# Minibinder contacts with the bacterial endoribonuclease YbeY

The starting design is a 71-residue helical minibinder that lies across a helix, several strands and a long loop of its target, the bacterial endoribonuclease YbeY.

Target sequence: MREIDVQFATNDECPSETQIQHWALTALVQQKKNGALVIRVVDETEMTSLNYQFRKKNKPTNVLSFACQLPPSLKGDILGDIVICASVVAQEAKEQQKPIAAHWAHMVVHGVLHLLGHDHEKDDEATVMESEEVMILRELGFSDPYRVEHCDE

Starting binder sequence: MSQEEVEETAQELAEYVAKWLKDKGVKSKDIMKYSFIPIDTLKFYAKQQGFSKEQIEEIEELLRKIIKELA

Binder Trp20, Lys24, Val26, Tyr34 and Ile37 gather around a largely hydrophobic patch formed by target Leu50, Gln53, Phe54 and Phe66. Binder helix 3 lays Thr41 and Phe44 on the target's strands. The target loop running from Cys68 to Ile78 meets Tyr16 of binder helix 1 and Tyr45 of helix 3.

All structures and effects described here come from computational models and have not been checked by experiment. Each design is made from, and compared with, the baseline, meaning the best design up to that point.

## The aromatic patch and its flanking contacts

The first design combines Trp20→Lys with Phe44→Arg and is predicted to be strongly deleterious. In the baseline, binder Trp20 rests on target Phe54 and Phe66, while Phe44 covers target Glu3, Asp5, Ala36 and Val38. The variant cannot be placed reliably on the target, plausibly because charged side chains replace both aromatic surfaces.

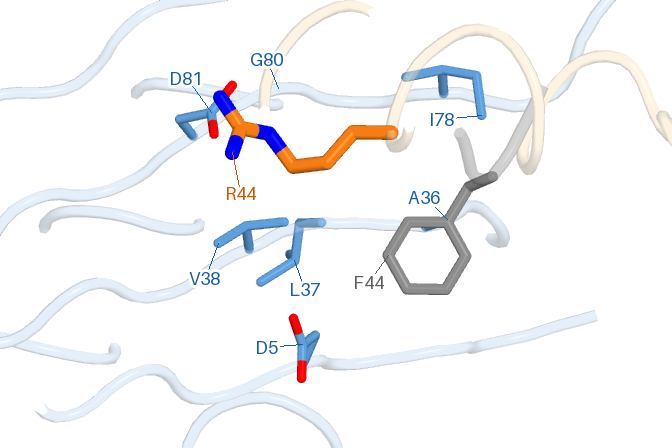
Phe44→Arg overlaid on the baseline pose near target Asp5, Ala36 and Val38, with the old side chain gray, the new one orange and target residues blue. Only one of the repeated predictions is pictured each time, with dashes for its possible hydrogen bonds; the discussion ignores those that don't recur across predictions.

Lys24→Arg with Tyr34→Arg is also predicted to be strongly deleterious. Binder Lys24 originally touches target Phe54, and Tyr34 in helix 2 hydrogen-bonds to target Ser49 while lying against Leu50, Gln53 and Phe54. No dependable pose emerges. Losing the tyrosine is the larger chemical change, but its effect is not isolated.

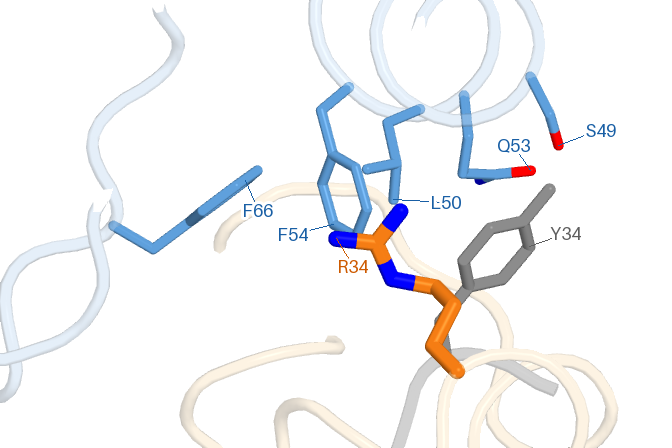
Tyr34→Arg overlaid on the baseline pose beside target Ser49, Leu50, Gln53 and Phe54.

On its own, Val26→Met is predicted to be deleterious. This binder loop position touches target Gln53 and Phe54 with either side chain, so the contacts do not explain the preference for valine.

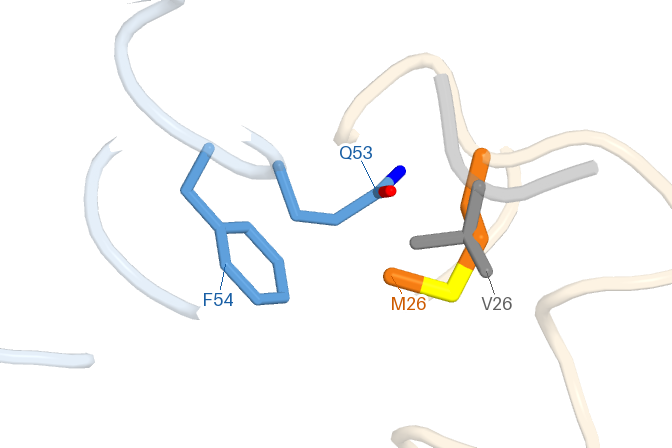
Val26→Met next to target Gln53 and Phe54.

For Tyr16→Ser with Tyr34→Leu, the predicted effect is strongly deleterious. Binder Tyr16 normally lies along target Cys68 to Pro71 and hydrogen-bonds to the Gln69 backbone. The variant's placement is uncertain. Serine is probably too short to cover that loop, and leucine, although hydrophobic, cannot reproduce Tyr34's hydrogen bond to target Ser49.

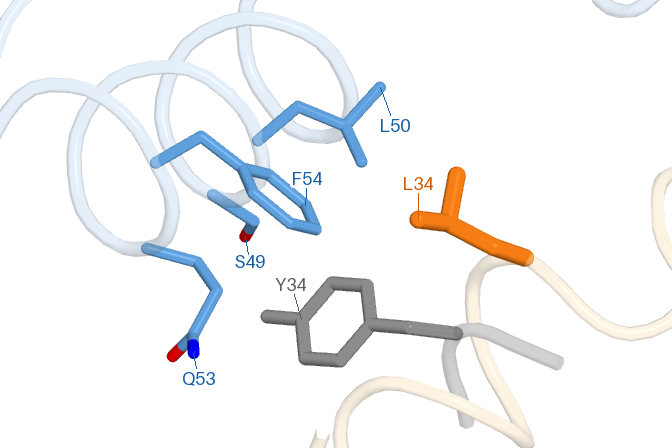
Tyr34→Leu beside target Ser49, Leu50, Gln53 and Phe54.

Pairing Tyr34→Arg with Phe36→Glu in helix 2 is predicted to be strongly deleterious. The baseline sets Tyr34 against the target helix and Phe36 against target Arg40. A glutamate could in principle pair with that arginine, but the model finds no convincing arrangement, which suggests that the new charges do not make up for the lost rings.

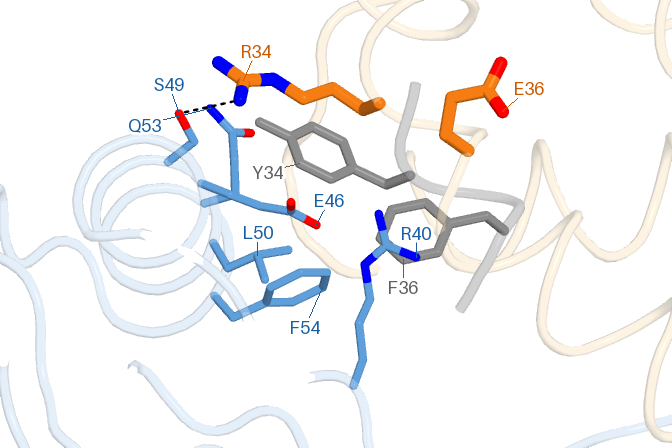
Tyr34→Arg and Phe36→Glu with target Arg40, Glu46, Leu50 and Phe54.

In helix 3, Tyr45→Ile plus Gln48→Arg is predicted to be deleterious. Binder Tyr45 normally nestles among target Leu70, Leu74, Lys75, Gly76 and Ile78, and Gln48 hydrogen-bonds to the target Asp77 backbone. Isoleucine may span this loop less well, although without a trustworthy pose the cause stays open.

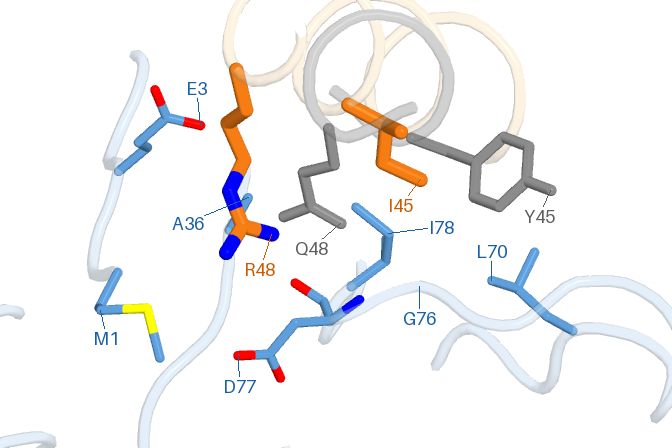
Tyr45→Ile and Gln48→Arg overlaid on the baseline pose near target Leu70, Gly76, Asp77 and Ile78.

A strongly deleterious effect is predicted for Ile37→Asn with Phe44→Arg. From its binder loop, Ile37 reaches target Phe54, Phe66 and Asp81, while Phe44 sits over the strands. The variant has no well-defined position on the target, consistent with a cost for putting polar groups on these largely nonpolar surfaces.

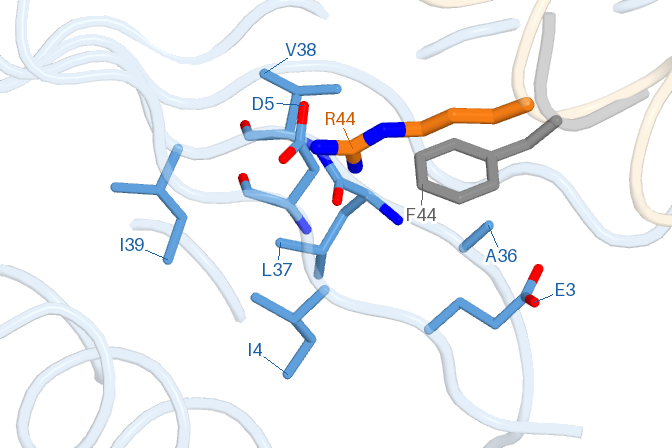
Phe44→Arg overlaid on the baseline pose near target Glu3, Asp5, Ala36 and Val38.

Trp20→Ile together with Phe36→Glu is likewise predicted to be strongly deleterious. The design gives up the indole that covers target Phe54 and Phe66 and the ring beside target Arg40, and its docking is unresolved. Keeping position 20 hydrophobic is not enough in this pairing, though either mutation could be responsible.

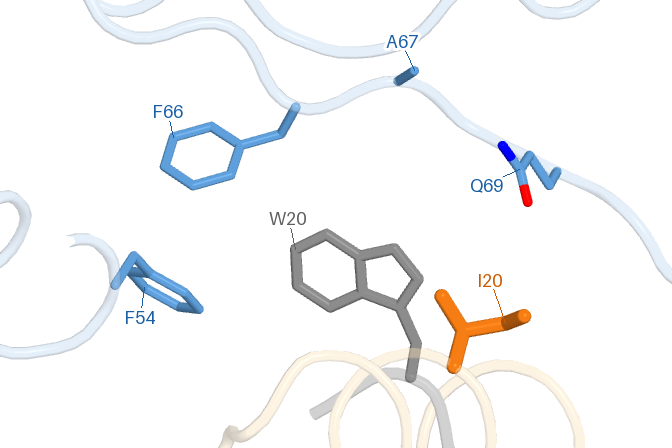
Trp20→Ile overlaid on the baseline pose beside target Phe54 and Phe66.

## Helix 4, the target loop and the strands

Leu63→Met is predicted to be strongly beneficial, and this design replaces the starting one as the baseline. The position is in binder helix 4, where neither side chain keeps a consistent contact with the target. An effect on the binder's own packing is possible, but the interface contacts offer no explanation.

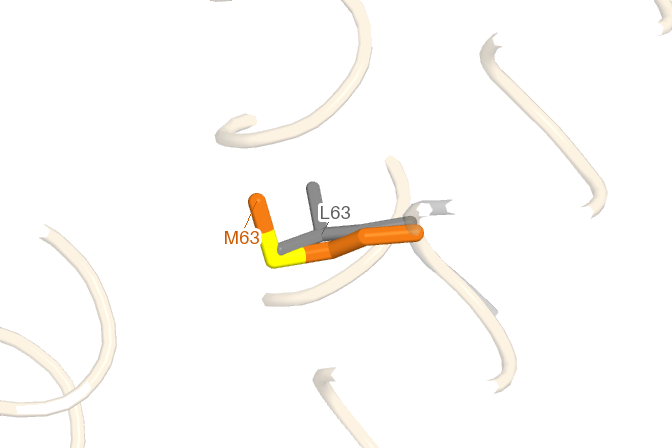
Leu63→Met in the binder, with no target residue near enough to be drawn.

With Met63 in place, Tyr45→Gln is predicted to be deleterious. Glutamine still touches target Ile78 and hydrogen-bonds to the Lys75 backbone, and binder Thr41 gains a bond to the target Gly80 backbone. The ring's packing against target Leu70, Leu74 and Gly76 is gone, however. Broad coverage of this loop appears to be worth more than the added polar bonds.

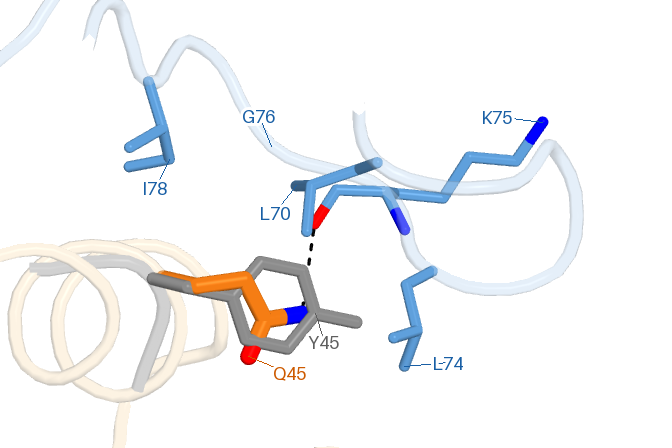
Tyr45→Gln among target Leu70, Leu74, Lys75, Gly76 and Ile78.

The combination of Lys24→Met and Thr41→Val is predicted to be beneficial, and both join Met63 in the baseline. Binder Met24 keeps the contact with target Phe54 without carrying a charge. Val41 gives up threonine's hydrogen bond to target Asp81, but stays against Ile78, Gly80 and Asp81 and adds Leu37 and Val38. A closer nonpolar match at either site could account for the gain.

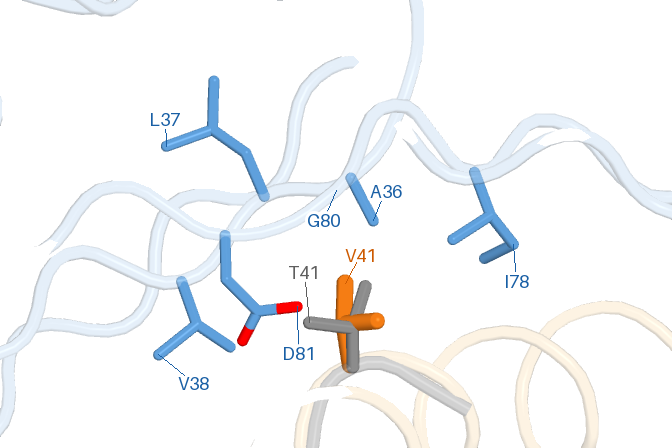
Thr41→Val against target Leu37, Val38, Ile78, Gly80 and Asp81.

The single mutation Tyr16→Asn is predicted to be strongly deleterious. Without the tyrosine that lines target Cys68 to Pro71, the model cannot settle on a bound arrangement. Asparagine can form hydrogen bonds, but like the earlier serine it probably lacks the reach and flat surface needed to cover the loop while bonding to the Gln69 backbone.

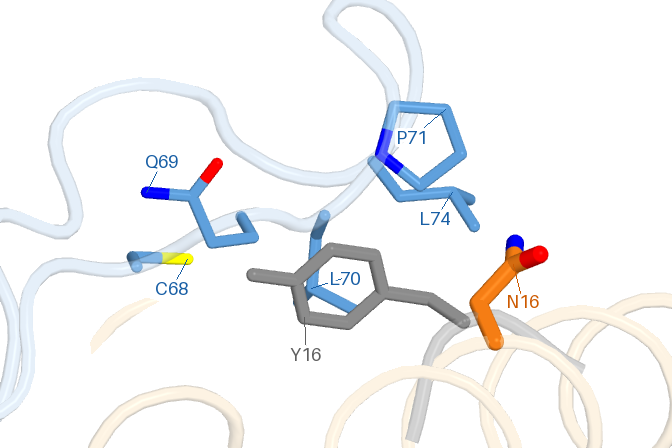
Tyr16→Asn alongside target Cys68, Gln69, Leu70 and Pro71.

Nearby in helix 1, Leu13→Phe is predicted to be strongly deleterious. Leucine only grazes target Leu74 in this baseline, whereas phenylalanine rests against it. Binder Glu12 trades its Leu74 contact for a hydrogen bond to target Ser73, and binder Tyr16 loses target Cys68 and Leu70. Although binder Trp20 picks up target Cys68 and Val41 picks up Ala36, the bulkier ring may unsettle more valuable packing along the loop.

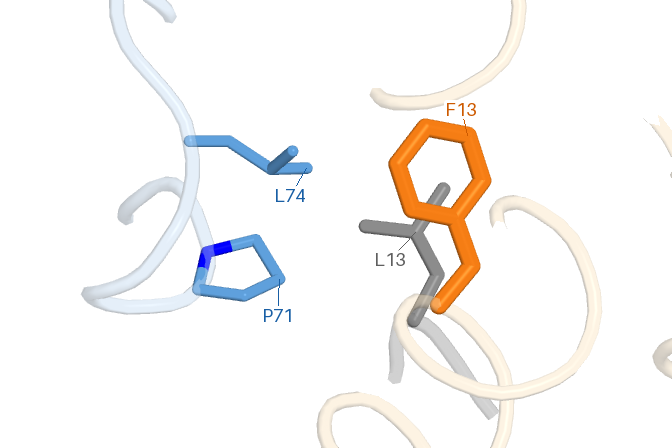
Leu13→Phe near target Pro71 and Leu74.

For Phe44→Ser, the prediction is again strongly deleterious. The baseline ring covers target Glu3, Asp5 and Ala36, while serine makes only glancing contact with Glu3, Ala36 and Ile78. Binder Lys47 also loses its packing against target Glu3. So small a side chain probably leaves the strand surface uncovered.

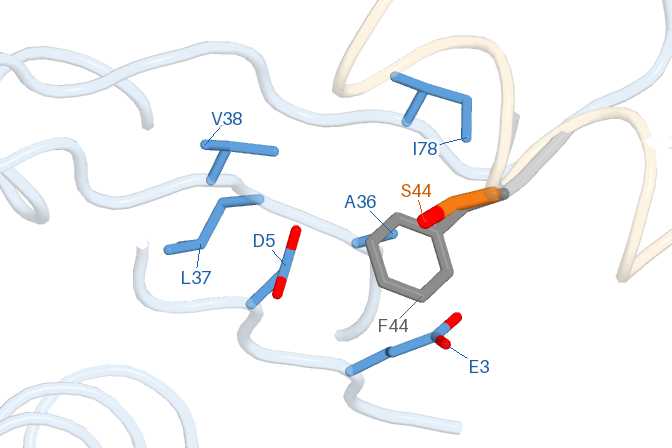
Phe44→Ser over target Glu3, Asp5, Ala36 and Ile78.

At the same position, Phe44→Leu is predicted to be neutral, and the baseline keeps phenylalanine. Leucine lies on target Asp5, Ala36 and Leu37. Elsewhere, binder Val41 gains target Cys68 and binder Tyr16 loses target Leu70. Taken with the serine and arginine designs, this suggests that position 44 needs hydrophobic bulk, which does not have to be aromatic.

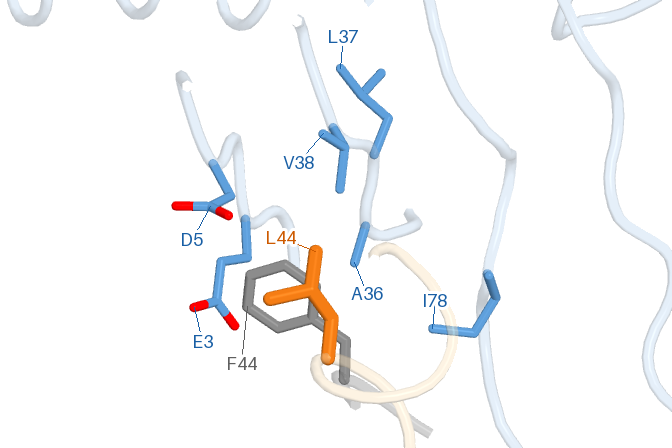
Phe44→Leu over target Asp5, Ala36 and Leu37.

## The binder loops and the interface rim

Glu12→Tyr with Ile37→His is predicted to be strongly deleterious. In the baseline, binder Glu12 leans on target Leu74, and Ile37 fits against target Phe54, Phe66 and Asp81. The variant yields no reliable complex. Histidine, like the earlier asparagine, may be too polar for position 37, but each comes with a second mutation.

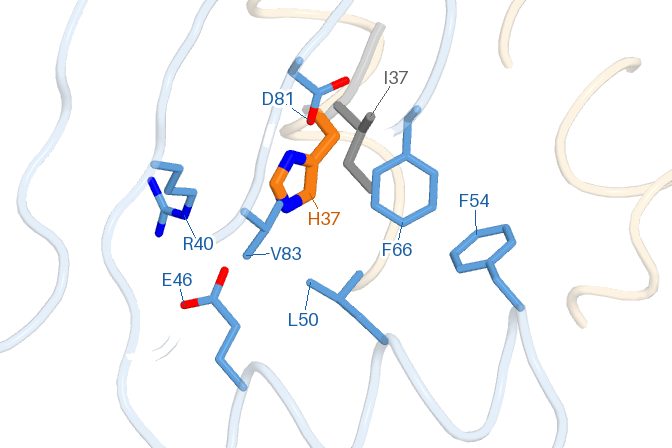
Ile37→His near target Phe54, Phe66 and Asp81.

One residue further along the loop, Pro38→His is predicted to be beneficial and is carried into the baseline. Proline only brushes target Asp81. Histidine lies against target Phe66 and Cys68, hydrogen-bonds to the Ala67 backbone, and bonds to Asp81 through both its side chain and its backbone. Proline has no backbone NH to donate, so the gain plausibly draws on the main chain as well as the imidazole ring.

The surrounding contacts shift too. Binder Phe36, Val41 and Leu42 gain target Leu50, Ala36 and Leu70, respectively. Binder Ile37 and Val41 let go of target Asp81, and Lys47 loses its packing against target Glu3.

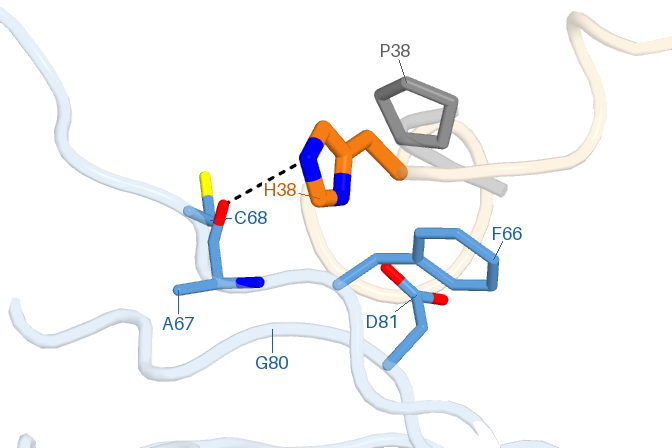
Pro38→His with target Phe66, Ala67, Cys68 and Asp81.

Combining Val26→Arg with Gln48→Gly is predicted to be strongly deleterious. Arginine retains the contacts with target Gln53 and Phe54 and adds a hydrogen bond to the Gln53 backbone. Glycine loses glutamine's hold on target Asp77 and may also loosen binder helix 3. Either mutation could contribute, particularly since methionine at position 26 also keeps its contacts yet fares worse than valine.

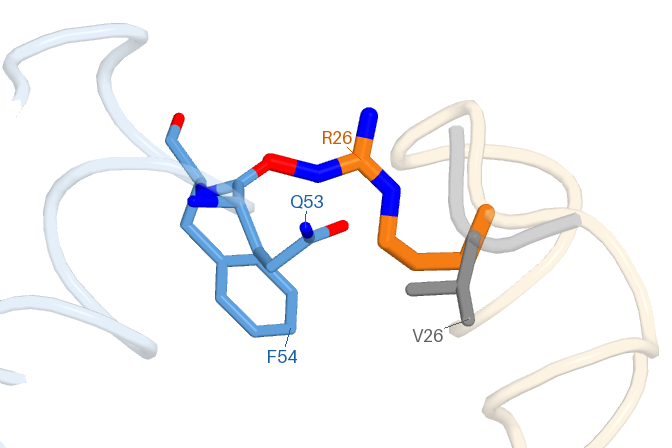
Val26→Arg beside target Gln53 and Phe54.

## The whole interface

The best design overall carries Lys24→Met, Pro38→His, Thr41→Val and Leu63→Met. Together these mutations are predicted to be strongly beneficial relative to the start, and the interface is modelled with confidence.

Final binder sequence: MSQEEVEETAQELAEYVAKWLKDMGVKSKDIMKYSFIHIDVLKFYAKQQGFSKEQIEEIEELMRKIIKELA

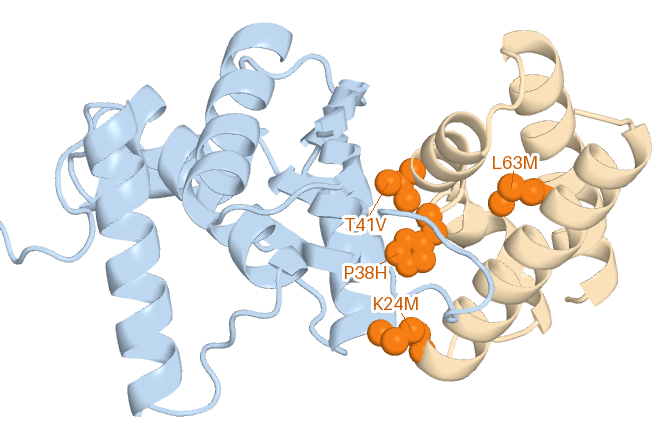
The final complex, with the target pale blue, the binder pale orange and the side chains that differ from the start shown as orange spheres.

Around target Phe54 and Phe66, the predictions favor a hydrophobic cluster of binder Trp20, Met24, Val26, Tyr34 and Ile37, with Phe36 alongside on target Arg40 and Leu50. Most of the evidence here comes from paired mutations, so it supports the cluster more firmly than any one member. Along the target's long loop, tyrosines are favored at binder positions 16 and 45, where their rings cover broad stretches of surface. Binder Gln48 and Gln49 add hydrogen bonds to that loop's backbone.

Over the target's strands, the favored side chains are a bulky hydrophobe at binder position 44, either phenylalanine or leucine, and a histidine at 38 that both packs and bonds to target Ala67 and Asp81. Valine at 41 is favored in combination with methionine at 24. Away from the interface, methionine is preferred at 63.

The predictions disfavor exchanging the interface aromatics for charged or small polar residues, and they disfavor the larger side chains tried at binder positions 13 and 26. Added hydrogen bonds look most useful when the surrounding hydrophobic packing is preserved.